Client: The target is TATA-box-binding protein: MVDPKESIDIENVVASTGIGQELDLESVAMDLEGADYDPEQFPGLVYRTQDPKSAALIFRSGKIVCTGAKSTDDVHQSLRIVFDKLRDLNIQVDDDPEIVVQNIVSSADLGSSLNLNAIAIGLGLENIEYEPEQFPGLVYRLDEPDVVALLFGSGKLVVTGGKRKEDAEEAVDTIVERLSDLGLLD

The starting binder is: EEMSPEEVKRKLRRILTYIYKNGNAIKKNPELYEDIVIYLMVLYEEYGDNPEIKRLVDIPLAFLFIL

Folding the sequences together gives this model.
Amino acid sequence: MVDPKESIDIENVVASTGIGQELDLESVAMDLEGADYDPEQFPGLVYRTQDPKSAALIFRSGKIVCTGAKSTDDVHQSLRIVFDKLRDLNIQVDDDPEIVVQNIVSSADLGSSLNLNAIAIGLGLENIEYEPEQFPGLVYRLDEPDVVALLFGSGKLVVTGGKRKEDAEEAVDTIVERLSDLGLLD
Amino acid sequence: EEMSPEEVKRKLRRILTYIYKNGNAIKKNPELYEDIVIYLMVLYEEYGDNPEIKRLVDIPLAFLFIL
């Protein structure tokens, strides 16, 4: 029997930061090798790192959003690479810009198939969205932790909106408890 | 230029359905995958002061990441 908490994997981390000044993205795109900038498609400049693998979206305001990282350490490391690249272009970047983790997406496995229709009724329709013709997962909003869980009939679970590493484990514990209390988890 | 919260919610639901129905094509096309990620991140930044919309972006983003 697999303990659902032991099955938790971080799938993606989104973080944001700011360098404290506005940027001329056209000039940055000309000078930053490997950057993609097409303002007709996206208002931000895209710069990708490889080790760790990520994509950084750099905005004219000096805000940066980074995604694709598989851990909080990786997203910090990717953003440090981006800061160093901007510094190489003589753009002033503070020594230690604040990096805010905005979303940790985690997966888990509850270990058994789920009856999503029964779960929707049991959890209360005001707390869920379940439209299987549009999306096969049941969307369940939790208040504590303040996250959203996607429940699939296979028993797979995705927790999104987490900001702390503990959020996924706390969400899994809550969901297992509530489904067990309702008799909907074997 | 700026969409209403209701327009953003409808667009996010359509994006989620698109990812579900085209998952294999997205997995096989790294450029398409990244374009969707970037679009969602732009919404994340543009609507950063609206926590309801940010939570709604989280759903298609999460599904995309587990393809």

Consultant: Every structure and binding outcome here is a prediction from computed models of the complex, not a measurement.

Client: Does glutamine in place of the binder's Glu34 damage binding?

Consultant: It does; predicted binding suffers. Glu34, in helix 2, forms a salt bridge with the target's Arg48, and this candidate has no reliably modelled placement. Glutamine is similar in size but neutral, so the lost charge probably matters. The starting design remains the reference.

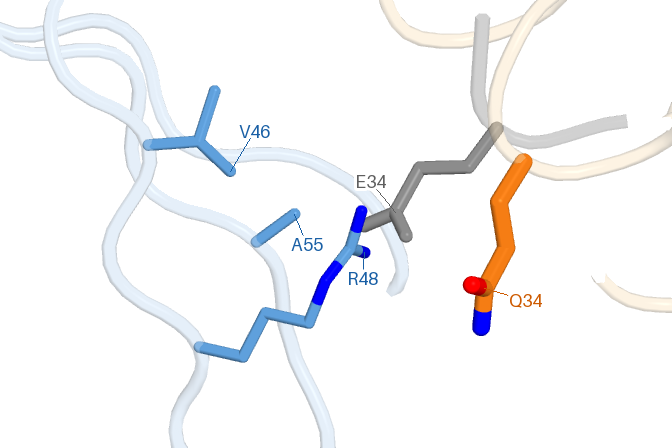
Glutamine (orange) in place of the binder's Glu34 (gray), with the target's Val46, Arg48 and Ala55 in blue. The close-ups each come from a single predicted structure, whose polar contacts are dashed; the description keeps to bonds found in a majority of the models.

Client: Does arginine in place of Lys21 compromise recognition of the target?

Consultant: No, predicted recognition is essentially unaffected. In helix 1, lysine only grazes the target's Glu133, while arginine hydrogen-bonds to its backbone. The binder's Lys54 also comes near the target's Lys163, and repulsion may offset any gain. The reference stays.

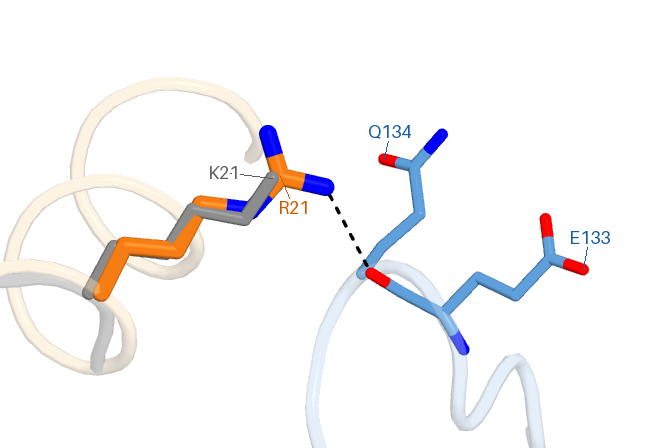
Arginine in place of Lys21, with the target's Glu133 and Gln134.

Client: Does asparagine in place of Asp58 give better affinity than the reference has?

Consultant: Yes, better predicted affinity. Both versions of this helix 3 residue hydrogen-bond to the target's Asn103 and, through backbone, to its Thr160; asparagine also rests against Asn103. With the bonds so similar, the likely gain is shedding a charge that is costly to bury. This becomes the reference.

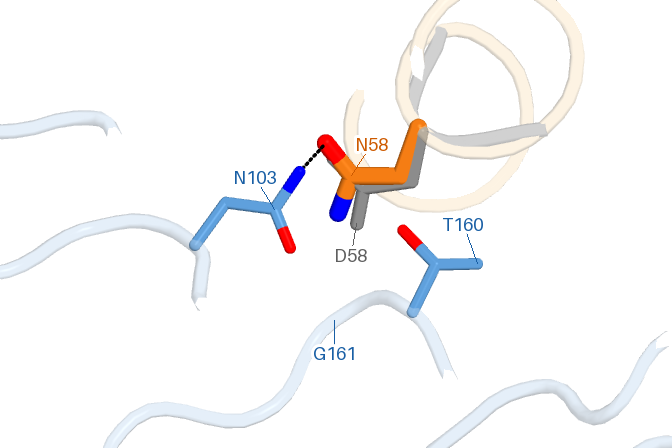
Asparagine in place of Asp58, with the target's Asn103, Thr160 and Gly161.

Client: Do aspartate in place of Glu34 and isoleucine in place of Met41 together damage binding?

Consultant: They don't; predicted binding improves. The shorter aspartate keeps the salt bridge to the target's Arg48. Further along helix 2, methionine touches the target's Val14 and Leu57, whereas isoleucine meets Leu57, Val65 and Thr67. A compact, branched side chain may suit that largely nonpolar surface, but neither mutation can be credited alone. Both carry forward.

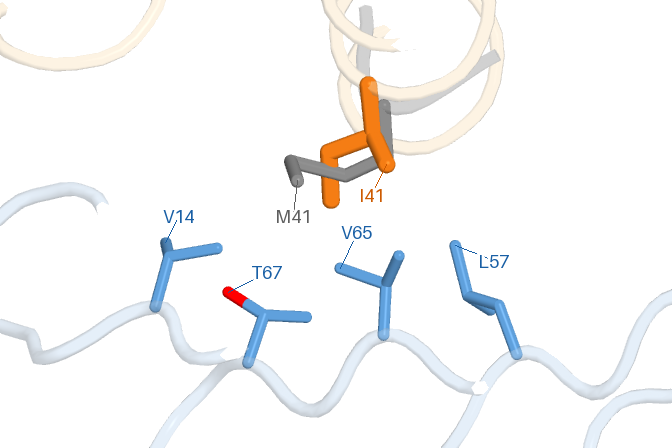
Isoleucine in place of Met41, with the target's Val14, Leu57, Val65 and Thr67.

Client: Does lysine in place of Leu16 compromise recognition?

Consultant: Yes, predicted recognition is severely compromised. Leu16, in helix 1, lies against the target's Phe135, and with lysine the complex cannot be modelled with confidence. A charged group is probably a poor substitute in this greasy contact. Leucine stays.

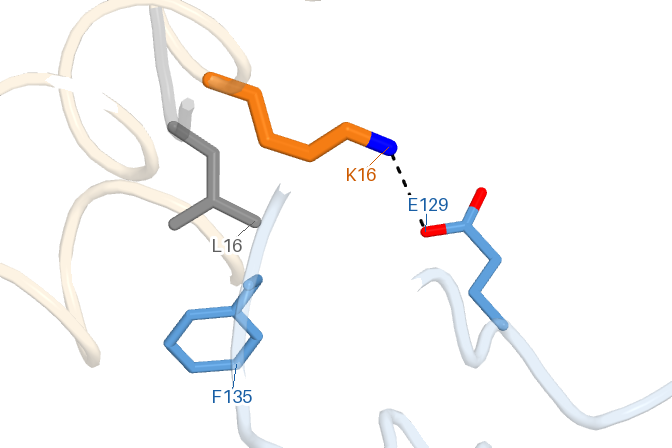
Lysine in place of Leu16, with the target's Glu129 and Phe135.

Client: Does leucine in place of Val37 give better affinity than the reference has?

Consultant: No, poorer predicted affinity. From helix 2, leucine presses on the target's Thr67, which valine scarcely reaches. However, the binder's Ile41 loses Thr67, and its Tyr44 loses a hydrogen bond to the target's Gln102. The extra bulk seems to displace useful neighbours, so valine stays.

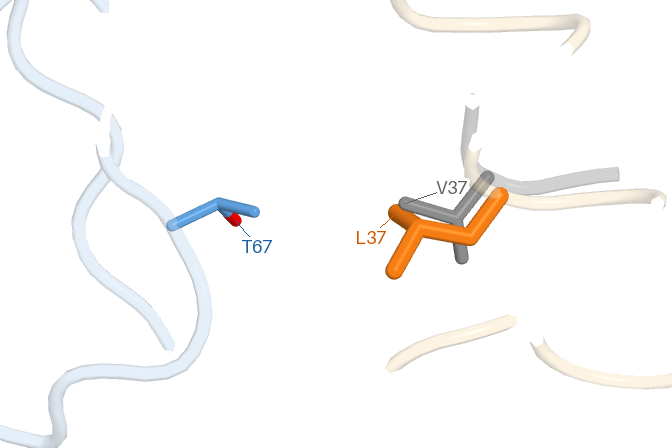
Leucine in place of Val37, with the target's Thr67.

Client: Do valine in place of Leu16 and glutamine in place of Phe65 damage binding?

Consultant: They do; predicted binding suffers badly, and no dependable bound arrangement emerges. In the reference, Leu16 meets the target's Phe135, while Phe65 in helix 3 covers the target's Asn12, Val14 and Val105. Valine has less reach and glutamine is polar, so either or both could be responsible. Neither is kept.

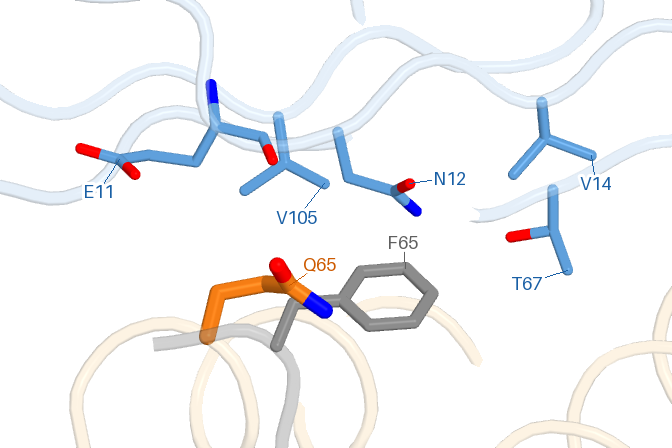
Glutamine in place of Phe65, with the target's Asn12, Val14 and Val105.

Client: Does tyrosine in place of Ile41 compromise recognition?

Consultant: Yes, predicted recognition is compromised. Tyrosine keeps the target's Leu57 and Thr67, trades Val65 for Val14, and hydrogen-bonds to Thr67. That bond evidently isn't enough; the large ring may fit less well than a compact aliphatic group. Isoleucine stays.

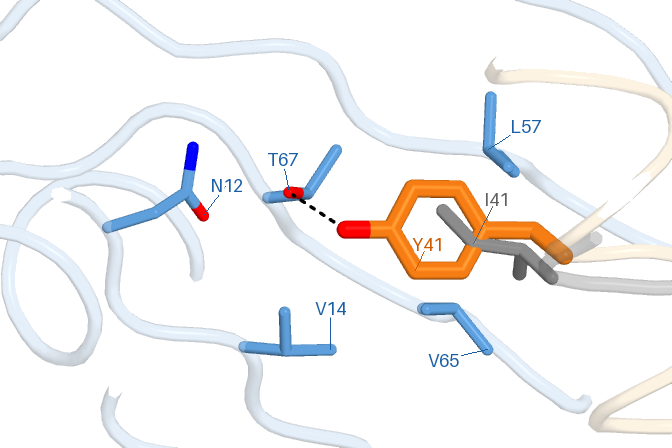
Tyrosine in place of Ile41, with the target's Val14, Leu57, Val65 and Thr67.

Client: Does isoleucine in place of Asn58 give better affinity than the reference has?

Consultant: No, about equal predicted affinity. Isoleucine gives up the hydrogen bond to the target's Asn103, but keeps the backbone bond to Thr160 and nestles against that residue. The binder's Tyr44 and Arg55 also lose polar links to the target's Gln102 and Asp146, respectively. The tie suggests that neutrality matters more here than the Asn103 bond. Asparagine stays.

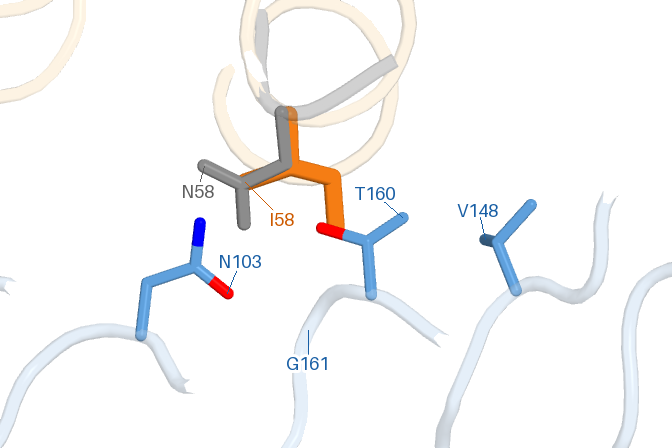
Isoleucine in place of Asn58, with the target's Asn103, Val148 and Thr160.

Client: Does methionine in place of Phe63 damage binding?

Consultant: It doesn't; predicted binding improves. Phe63, in helix 3, contacts the target's Phe135 and Phe152. Methionine keeps both and adds the target's Leu150, which the binder's Ile59 now touches too. A flexible chain probably settles into this hydrophobic patch better than a rigid ring. This is the new reference.

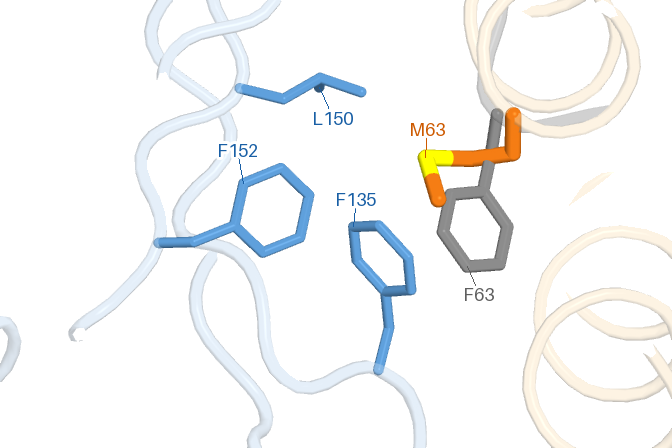
Methionine in place of Phe63, with the target's Phe135, Leu150 and Phe152.

Client: Does serine in place of Ile66 compromise recognition?

Consultant: Yes, predicted recognition is heavily compromised. Near the end of helix 3, isoleucine leans on the target's Glu11, while serine touches Val158 instead. The binder's Ile59 and Ala62 lose the target's Leu150 and Val105, respectively, and Tyr44 loses its bond to the target's Gln102. Isoleucine's bulk may help seat the whole helix, and it stays.

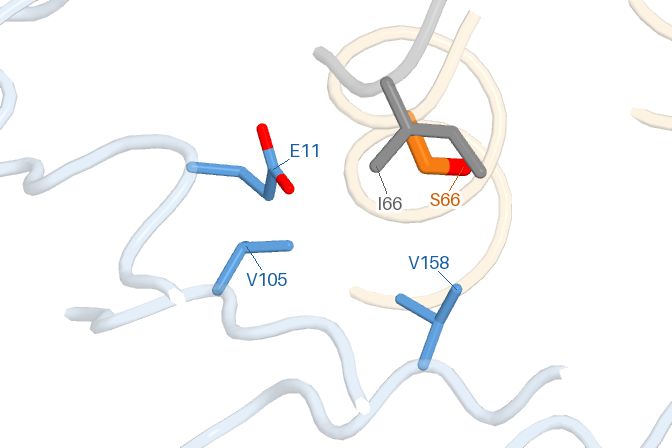
Serine in place of Ile66, with the target's Glu11, Val105 and Val158.

Client: Does tryptophan in place of Leu16 give better affinity than the reference has?

Consultant: No, much poorer predicted affinity. Tryptophan leaves the target's Phe135 and only brushes Glu129 and Val139. The binder's Thr17 loses its hydrogen bond to the target's Gln134 backbone, and Met63 loses the target's Leu150 and Phe152. Given the lysine result too, this position seems to need leucine's size as well as its hydrophobicity. The reference stays.

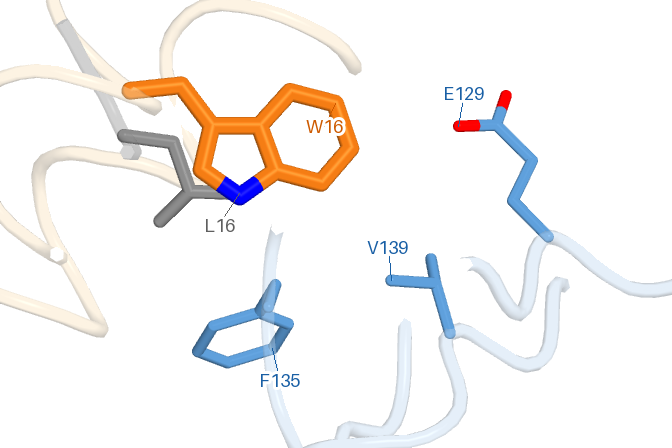
Tryptophan in place of Leu16, with the target's Glu129, Phe135 and Val139.

Client: Does phenylalanine in place of Ile38 damage binding?

Consultant: It doesn't; predicted binding improves greatly. Ile38, in helix 2, touches the target's Phe42 and Leu57. Phenylalanine keeps these and extends to Val46 and Ala55, apparently filling hydrophobic space that isoleucine leaves open. This becomes the reference.

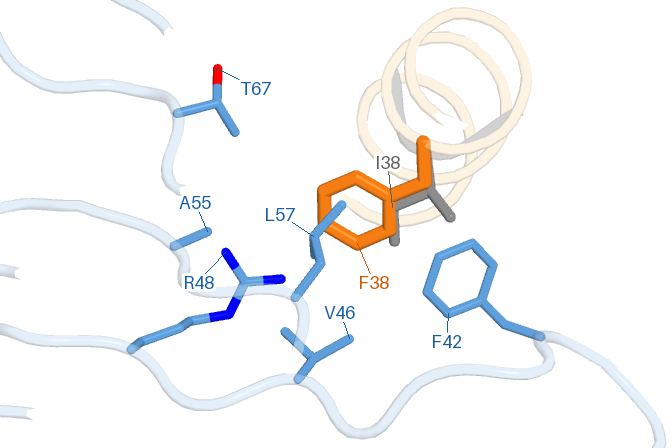
Phenylalanine in place of Ile38, with the target's Phe42, Val46, Ala55 and Leu57.

Client: Does phenylalanine in place of Lys54 compromise recognition?

Consultant: Yes, predicted recognition is sharply compromised. Lys54, in helix 3, is only just in reach of the target's Gln102, while phenylalanine lies against the target's Lys163. The contacts don't explain so large a drop, though these polar surroundings may suit a ring poorly. Lysine stays.

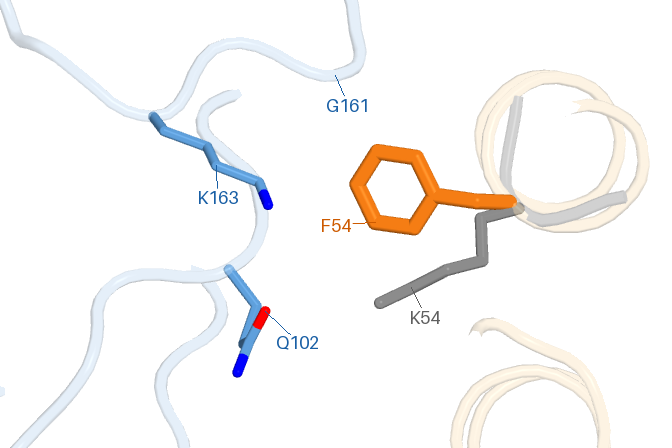
Phenylalanine in place of Lys54, with the target's Gln102, Gly161 and Lys163.

Client: With Phe38 now present, does serine in place of Ile66 give better affinity than the reference has?

Consultant: No, poorer predicted affinity, though the drop is smaller than before. Isoleucine here contacts the target's Glu11 and Val158; serine merely skims Val105, Lys156 and Val158. The binder's Ala62 again loses the target's Val105, supporting a need for bulk at position 66. The reference stays.

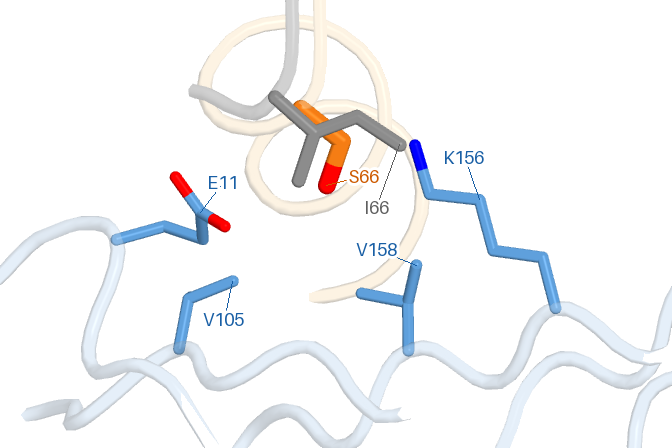
Serine in place of Ile66, with the target's Glu11, Val105, Lys156 and Val158.

Client: Do methionine in place of Glu45 and glutamine in place of Asn58 damage binding?

Consultant: They do; predicted binding suffers greatly. In helix 2, methionine still touches the target's Lys63 and Val65 and adds Phe59, but forfeits glutamate's salt bridge to Lys63. Glutamine keeps the backbone bond to the target's Thr160 but loses the hydrogen bond to Asn103. Since isoleucine loses that bond harmlessly, the salt bridge is a plausible cause, though glutamine's length could also matter. Neither is kept.

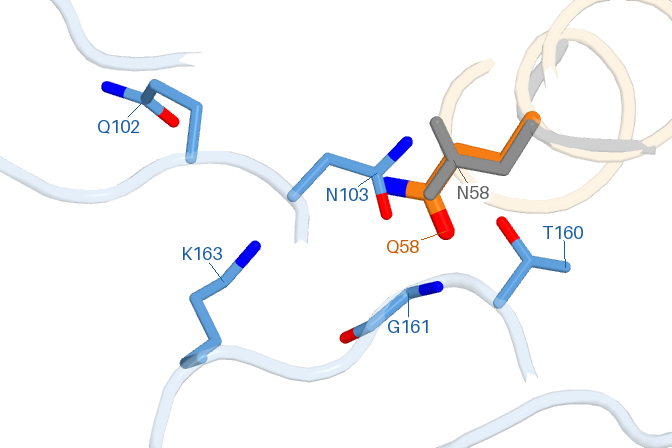
Glutamine in place of Asn58, with the target's Asn103, Thr160 and Gly161.

Client: Which design is best overall?

Consultant: The one carrying Asp34, Phe38, Ile41, Asn58 and Met63. It has a confidently modelled interface and is predicted to bind far better than the start: EEMSPEEVKRKLRRILTYIYKNGNAIKKNPELYDDIVFYLIVLYEEYGDNPEIKRLVNIPLAMLFIL

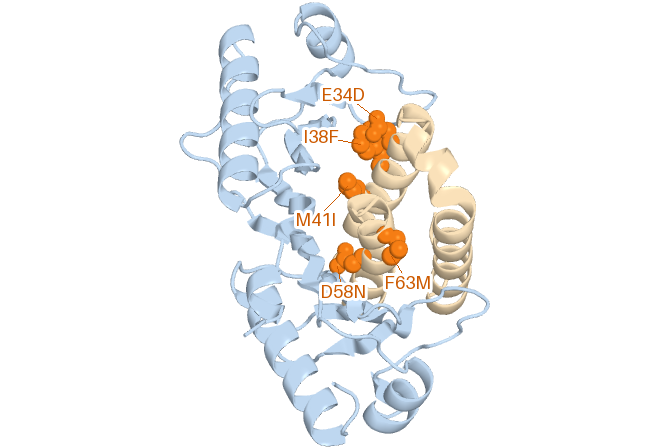
The final complex, with the target pale blue, the binder pale orange and the side chains that differ from the start as orange spheres.

Client: What does this target want from a binder?

Consultant: The predictions favor hydrophobic side chains sized to each site. In helix 2, that means phenylalanine at 38 over the target's Phe42, Val46, Ala55 and Leu57, and a compact isoleucine at 41. Around the target's Phe135, they favor leucine at 16 and flexible methionine at 63. The binder's Ile66 appears to seat helix 3, with Phe65 contributing neighbouring contacts.

Among polar contacts, they favor an acid at 34 facing the target's Arg48, probably another at 45 facing its Lys63, and an uncharged asparagine or isoleucine at 58 beside its Thr160. They argue against charge or great bulk at 16, leucine at 37, tyrosine at 41, phenylalanine at 54 and serine at 66. An added hydrogen bond or contact is no guarantee of better predicted binding, particularly when it displaces its neighbours.